Side-chain substitutions in a minibinder against an anti-sigma factor antagonist

The starting design was a helical minibinder of 86 residues, modelled with its second helix lying across a bacterial anti-sigma factor antagonist. Every structure and every effect on binding described here was computed, and none was measured.

Target sequence: MDIQIEYRTPYMVVYLSGEVDLHSSPSAREVILDCMKKKMPLLVDLSGVSYMDSSGVASLVEGYQAARKQSLDFALVAVAQSAMNVLKLARLDKVFPIHASLDDVV

Starting binder: PSAFERFQDKADKLVLESGDEALGYLFFVMILIPAYALKEGKISAEEARKQILKRGEELQERHGKGKELLDKIVKLGLEYVKEVEQ

A model of the two together, with the target as the first chain:
Amino acid sequence: MDIQIEYRTPYMVVYLSGEVDLHSSPSAREVILDCMKKKMPLLVDLSGVSYMDSSGVASLVEGYQAARKQSLDFALVAVAQSAMNVLKLARLDKVFPIHASLDDVV
Amino acid sequence: PSAFERFQDKADKLVLESGDEALGYLFFVMILIPAYALKEGKISAEEARKQILKRGEELQERHGKGKELLDKIVKLGLEYVKEVEQ
């Protein structure tokens, strides 16, 4: 799994790519939470995610919780079908703000 | 609605009523996975019960809060497993 970070003022954008599973989700979690410590709104781009399980989704939920505690925007961008399937199982597709592309936000 | 859909609806309602959506959805996702594996025929009801109980214990130990909500979500997962056995 690869993680890239980009600034698109006023947002930070975190790009996740590859498989977000039990082995890789701690890295995704750490990066997301570190971004929330910077007190900037966060977009998590999931377009490159080929696989996501409950560990990956839990990392996104923790970021969402951290953002809500700080009244910062937290949204998902370009959610691939594999990740969308997991989100829908837990009804999280109705909880997360989800945008089709970065152009819809920035 | 299917038995799995009723589980999803009840769990979602519990989370929304709890006032702690983020913790509640974390609990729901972690219990959902063994229930879904059972729905797909990938594990037995006995194994699904074992995994649900184990995940409940791990969540309580890791977070140390929301015990009432966690217990309710675990109960819903176990009820789903029992319904599938019928």

Along that second helix, binder residues L26, V29 and I33 met a target helix carrying S54, V57 and A58, while Y25, F28, L32 and Y36 covered a hydrophobic patch around target L89, A90 and L92. From the binder's first helix, Q8 reached the backbone of target L89, and D9 and D12 met the target's loop residue R91. Each variant was made from the best binder up to that point, called the parent sequence.

The first variant combined Q8->W and Y25->F. Binder Q8 had hydrogen bonded to the backbone of target L89, and Y25 had rested on target L92 and V95. If tested, this pair would be expected to come out far behind the parent sequence. No reliable pose emerged, so neither substitution could be singled out.

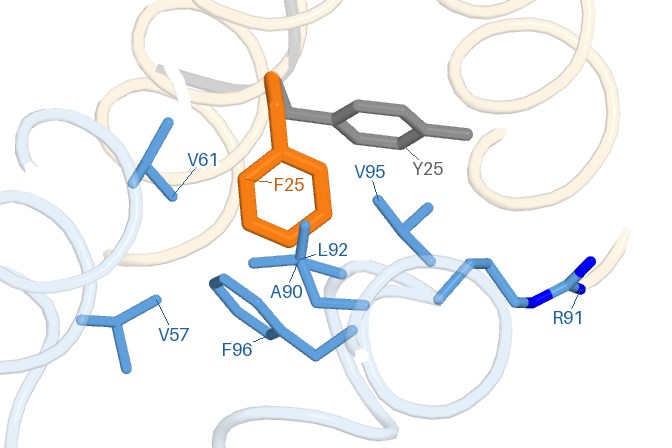
Y25->F overlaid on the parent's pose near target V61, A90 and L92, with the old side chain gray, the new one orange and target residues blue. In every panel, a dashed line is a polar contact in that particular model; a bond that most other predictions lack is treated as absent in the text.

D12->R and V29->S changed an aspartate lying against target R91 and a valine touching target S54 and V57. This variant was predicted to bind far worse, and its placement was uncertain. Repulsion between arginines and lost hydrophobic packing were both plausible causes.

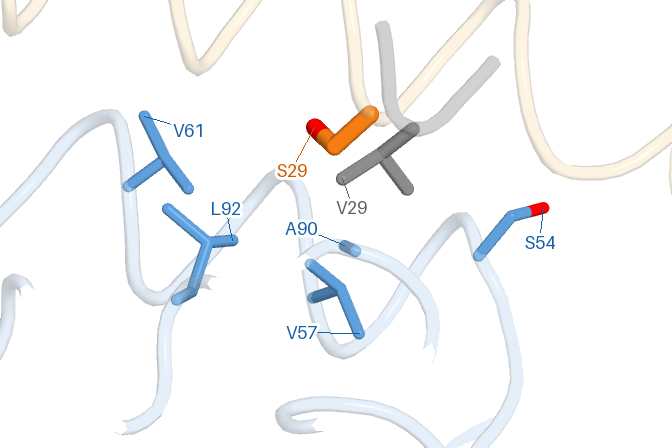
V29->S beside target S54, V57 and A90.

Y36->L replaced a tyrosine that leaned on target L89. Here, computed binding stayed about where it was, and the parent sequence was kept. Leucine also touched L89, suggesting that this contact did not need an aromatic ring.

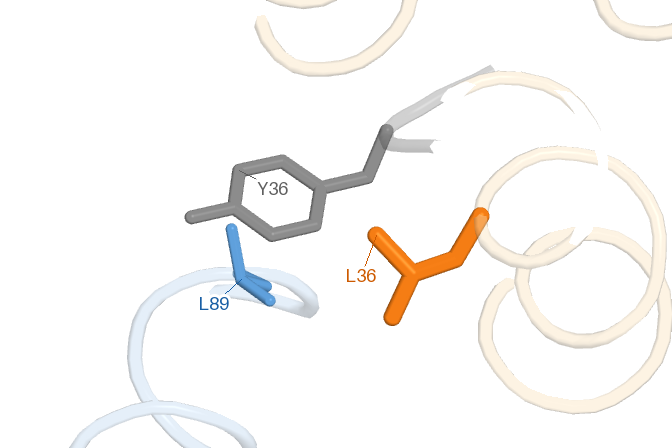
Y36->L beside target L89.

D12->E and L26->K altered residues that touched target R91 and A58, respectively. The modelled grip tightened greatly, and this became the parent sequence. Binder E12 formed a salt bridge with R91, perhaps thanks to its longer reach, and K26 lay against target S54 and S55. The pose shifted too: binder F4 met target L89 and Q8 gained a hydrogen bond to R91, while binder A22, Y25 and I33 left target Q65, V95 and S54, respectively. Either substitution, or both, could have driven the gain.

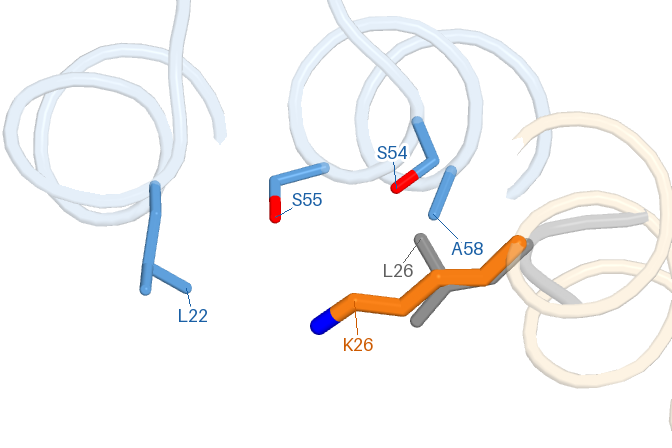
L26->K near target S54, S55 and A58, with the old binder overlaid on the new pose.

Y25->R replaced a ring that now sat among target V61, A90 and L92. As a result, predicted affinity decreased sharply. The arginine touched target L92 and V95 instead, and binder F4 came away from target L89. A charged, flexible side chain was probably a poor match for this hydrophobic patch.

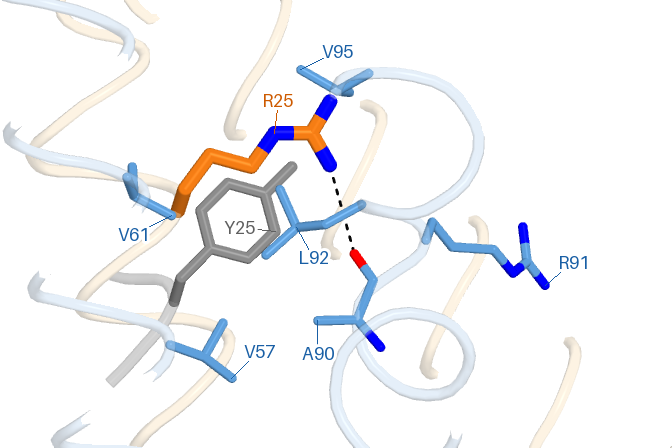
Y25->R among target V61, A90, L92 and V95.

Y36->I again changed the tyrosine resting on target L89. Computed binding was severely impaired. Isoleucine still touched L89, but binder F4, A22 and K26 lost their respective contacts with target L89, V61 and S54. Isoleucine branches close to the backbone and may have suited the helix less well than leucine, although the two were tried in different parents.

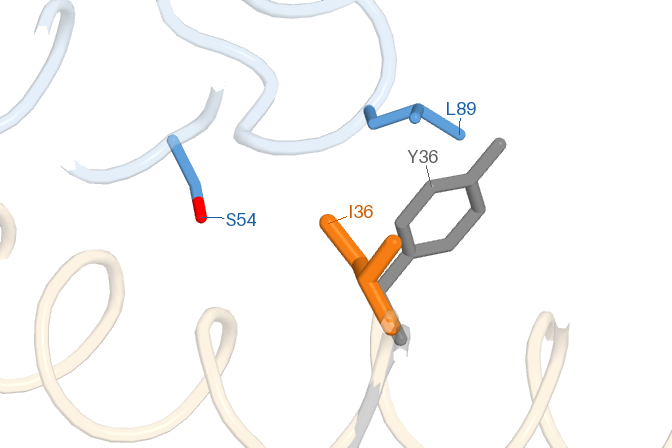
Y36->I near target S54 and L89, with the old binder overlaid on the new pose.

Q8->Y came with V29->I. Binder Q8 had hydrogen bonded to target R91 and the L89 backbone, and V29 had touched target S54, V57 and V86. In a test, the prediction was that this variant would trail the parent sequence by a wide margin. It had no dependable pose, though a bulky tyrosine might have struggled to reproduce the glutamine's hydrogen bonds.

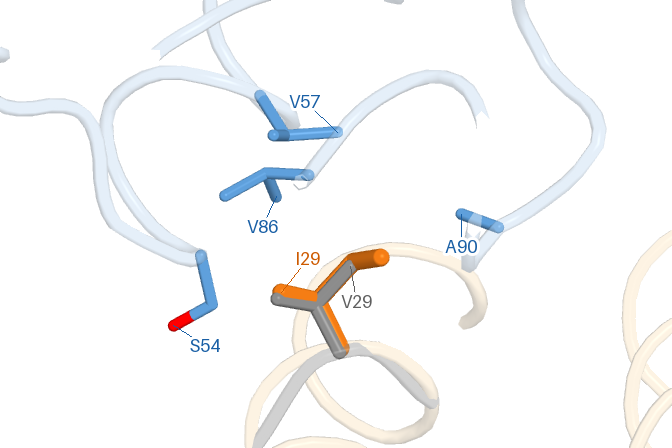
V29->I overlaid on the parent's pose near target S54, V57 and V86.

E5->W and K26->V replaced a glutamate that only grazed target R91 and the lysine against target S54 and S55. The variant was expected to bind much worse. It could not be placed with confidence, leaving no contacts to explain the drop.

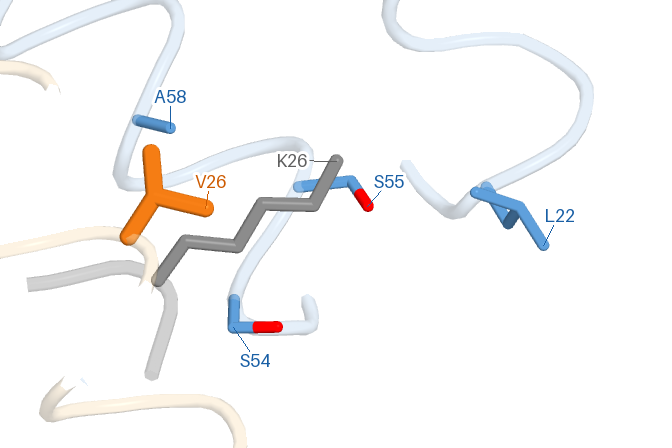
K26->V near target L22, S54, S55 and A58.

D9->V and Y25->V changed a salt-bridge partner of target R91 and the ring on target V61, A90 and L92. With these two valines, modelled binding got far worse. No clear pose was found, and losing either the charge pair or the ring's broad surface could have been responsible.

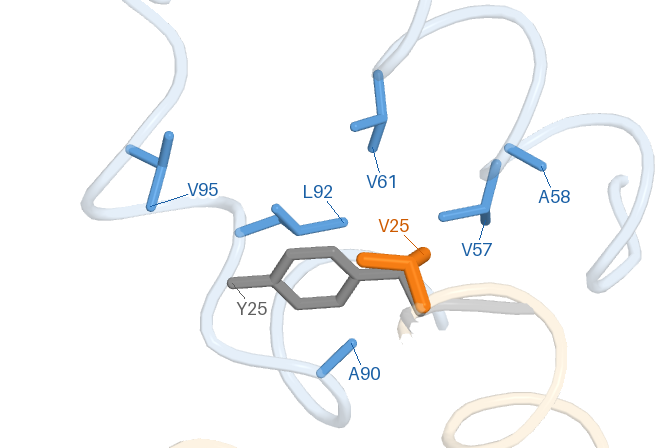
Y25->V overlaid on the parent's pose near target V61, A90 and L92.

Q8->S, on its own, shortened the residue that hydrogen bonded to target R91 and the L89 backbone. The predicted grip loosened greatly. The pose was again uncertain, but serine was probably too short to reach those partners, despite being polar.

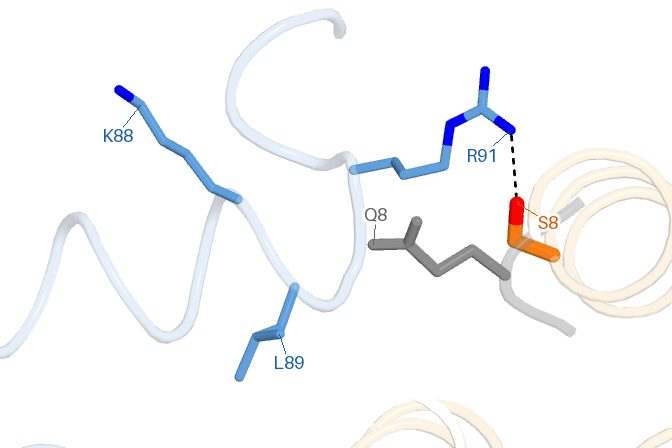
Q8->S near target K88, L89 and R91.

A22->M and Y25->M replaced an alanine against target V61 and E62 and the tyrosine on target V61, A90 and L92. Computed affinity fell steeply as a result. Binder M22 reached target Y64, Q65 and R68, M25 touched target L92 and V95, and K26 traded the target serines for a salt bridge with E62. Like arginine before it, M25 missed V61 and A90, which may have mattered, though the extra bulk at position 22 could also have contributed.

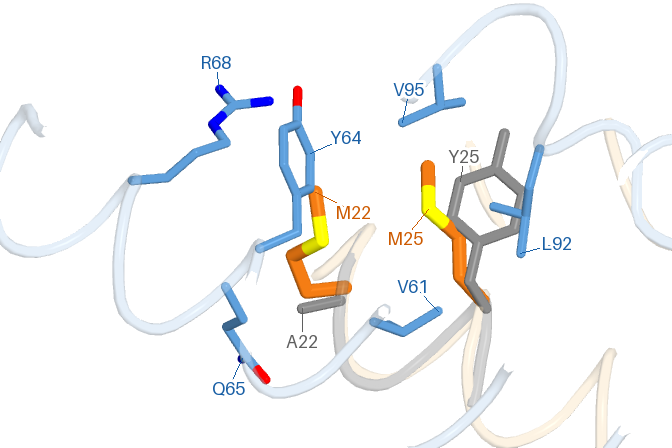
A22->M and Y25->M near target V61, Q65 and L92, with the old binder overlaid on the new pose.

M30->D exchanged a methionine that rested on target S54. Predicted binding was improved, and the variant became the parent sequence. Binder D30 hydrogen bonded to S54, and K26 gained a hydrogen bond to target S55. A serine hydroxyl is a good donor for a carboxylate, which likely explained the preference.

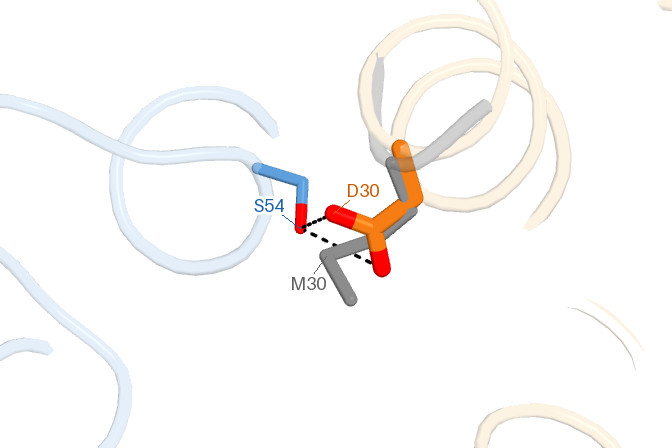
M30->D beside target S54.

V29->I and G56->A changed the valine on target S54, V57 and V86 and a glycine in the binder's third helix with no lasting target contact. If tested, the pair would be expected to finish about level with the parent sequence, which was retained. Binder I29 added target A90 to the valine's contacts, while L32 lost A90 and K26 lost its hydrogen bond to target S55. This apparent tolerance of isoleucine hinted that Q8->Y had been the costlier half of the earlier pair.

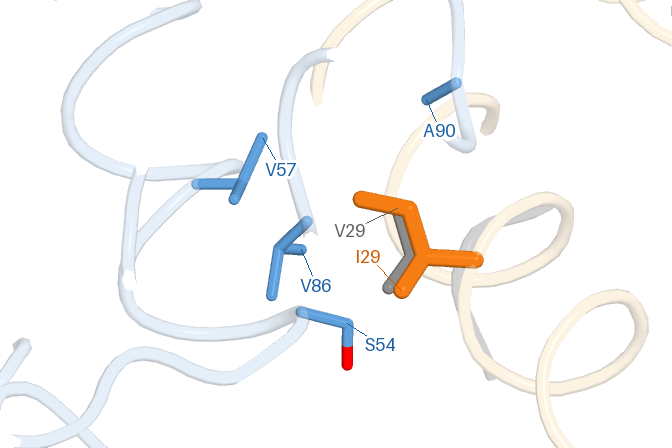
V29->I among target S54, V57, V86 and A90.

Q8->R and K26->E replaced the glutamine bonded to target L89 and R91 and the lysine lying across target S54, S55 and A58. This variant was predicted to bind better and became the parent sequence. Binder R8 kept the hydrogen bond to the L89 backbone, despite sitting near the like charge of R91. E26 touched the same target residues as the lysine, without its hydrogen bond, and binder D30 settled against S54, while E12 and V29 gave up some packing. These contacts did not clearly explain the gain or assign it to either substitution.

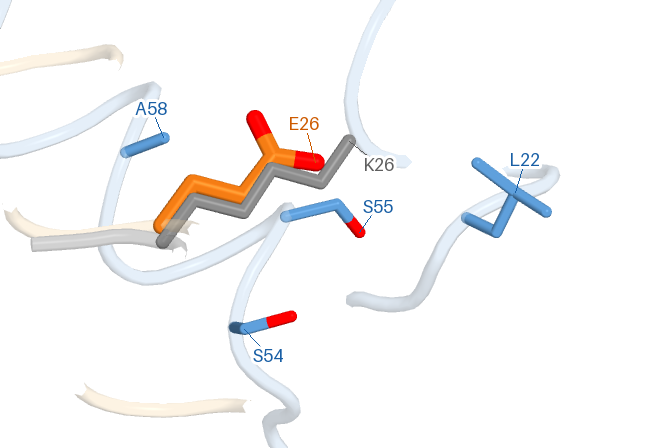
K26->E near target L22, S54, S55 and A58.

E26->Q removed the charge from the residue against target S54, S55 and A58. Modelled binding stayed roughly where it was, and the parent sequence kept E26. Glutamine touched S54 and A58 and hydrogen bonded to S55, so a negative charge seemed unnecessary here.

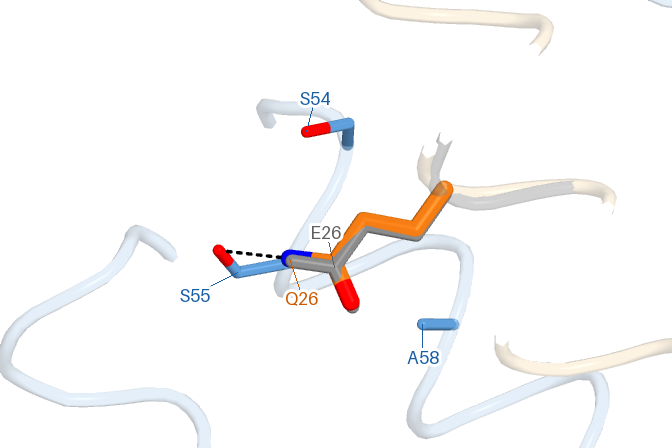
E26->Q beside target S54, S55 and A58.

Y25->F and D30->M changed the tyrosine on target V61, A90 and L92 and the aspartate bonded to target S54. The computed grip loosened a great deal. Binder F25 kept V61 and L92 but missed A90, and M30 touched S54 without a hydrogen bond. Undoing the earlier gain at position 30 probably contributed, while the cost of removing the tyrosine hydroxyl remained unknown.

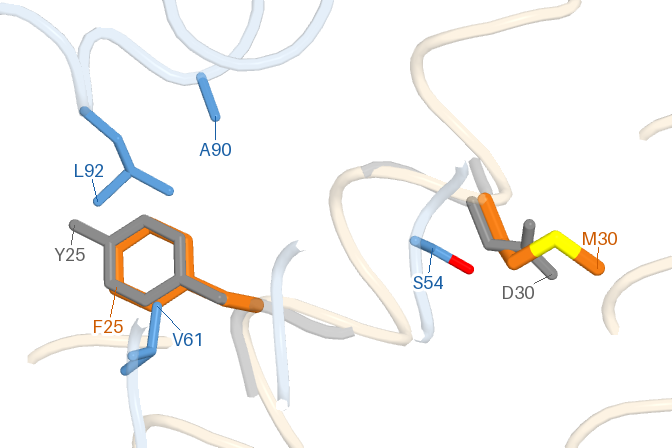
Y25->F and D30->M near target S54, V61, A90 and L92.

L32->K replaced a leucine covering target L89 and A90. As a result, predicted affinity dropped sharply. The lysine touched L89 and hydrogen bonded to its backbone, but binder R8 lost its own bond there, F4 left L89, and D9 lost its salt bridge with target R91. The lysine may have competed with the first helix for the same site.

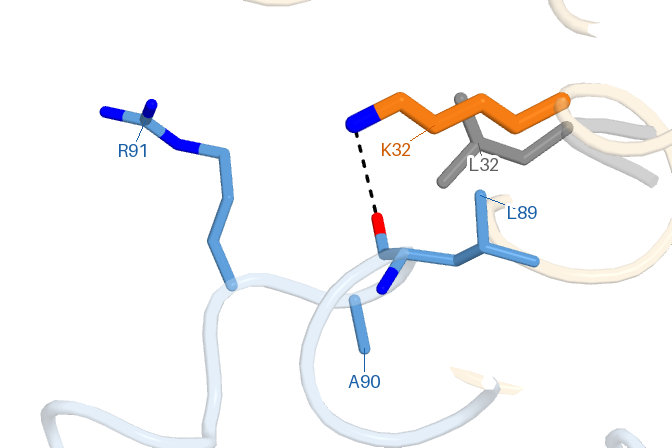
L32->K near target L89, A90 and R91.

The best design overall carried Q8->R, D12->E, L26->E and M30->D. It had a confidently modelled interface and was predicted to bind far better than the start.

Final binder: PSAFERFRDKAEKLVLESGDEALGYEFFVDILIPAYALKEGKISAEEARKQILKRGEELQERHGKGKELLDKIVKLGLEYVKEVEQ

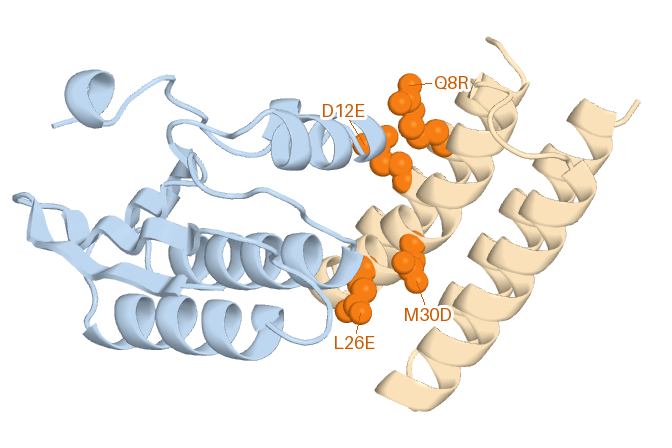
The final complex, with the target pale blue, the binder pale orange and side chains that differ from the start shown as orange spheres.

Against this target, the predictions favored a hydrophobic center with polar edges. In the center, they favored binder Y25 on target V61, A90 and L92, leucine at 32, valine or isoleucine at 29, and tyrosine or possibly leucine at 36. At one edge, the best design offered target R91 the acidic pair D9 and E12, and gave the L89 backbone a long hydrogen-bond donor at binder position 8, a role that arginine or glutamine could fill. At the other, target S54 and S55 were best met by aspartate at 30 and a long polar residue, such as glutamate or glutamine, at 26.

The predictions argued most directly against arginine at 25, lysine at 32, serine at 8 and isoleucine at 36. Aromatic residues at 8, serine at 29, valine at 9 or 26, and the other replacements tried for Y25 also looked best avoided, although each was seen only alongside a second substitution.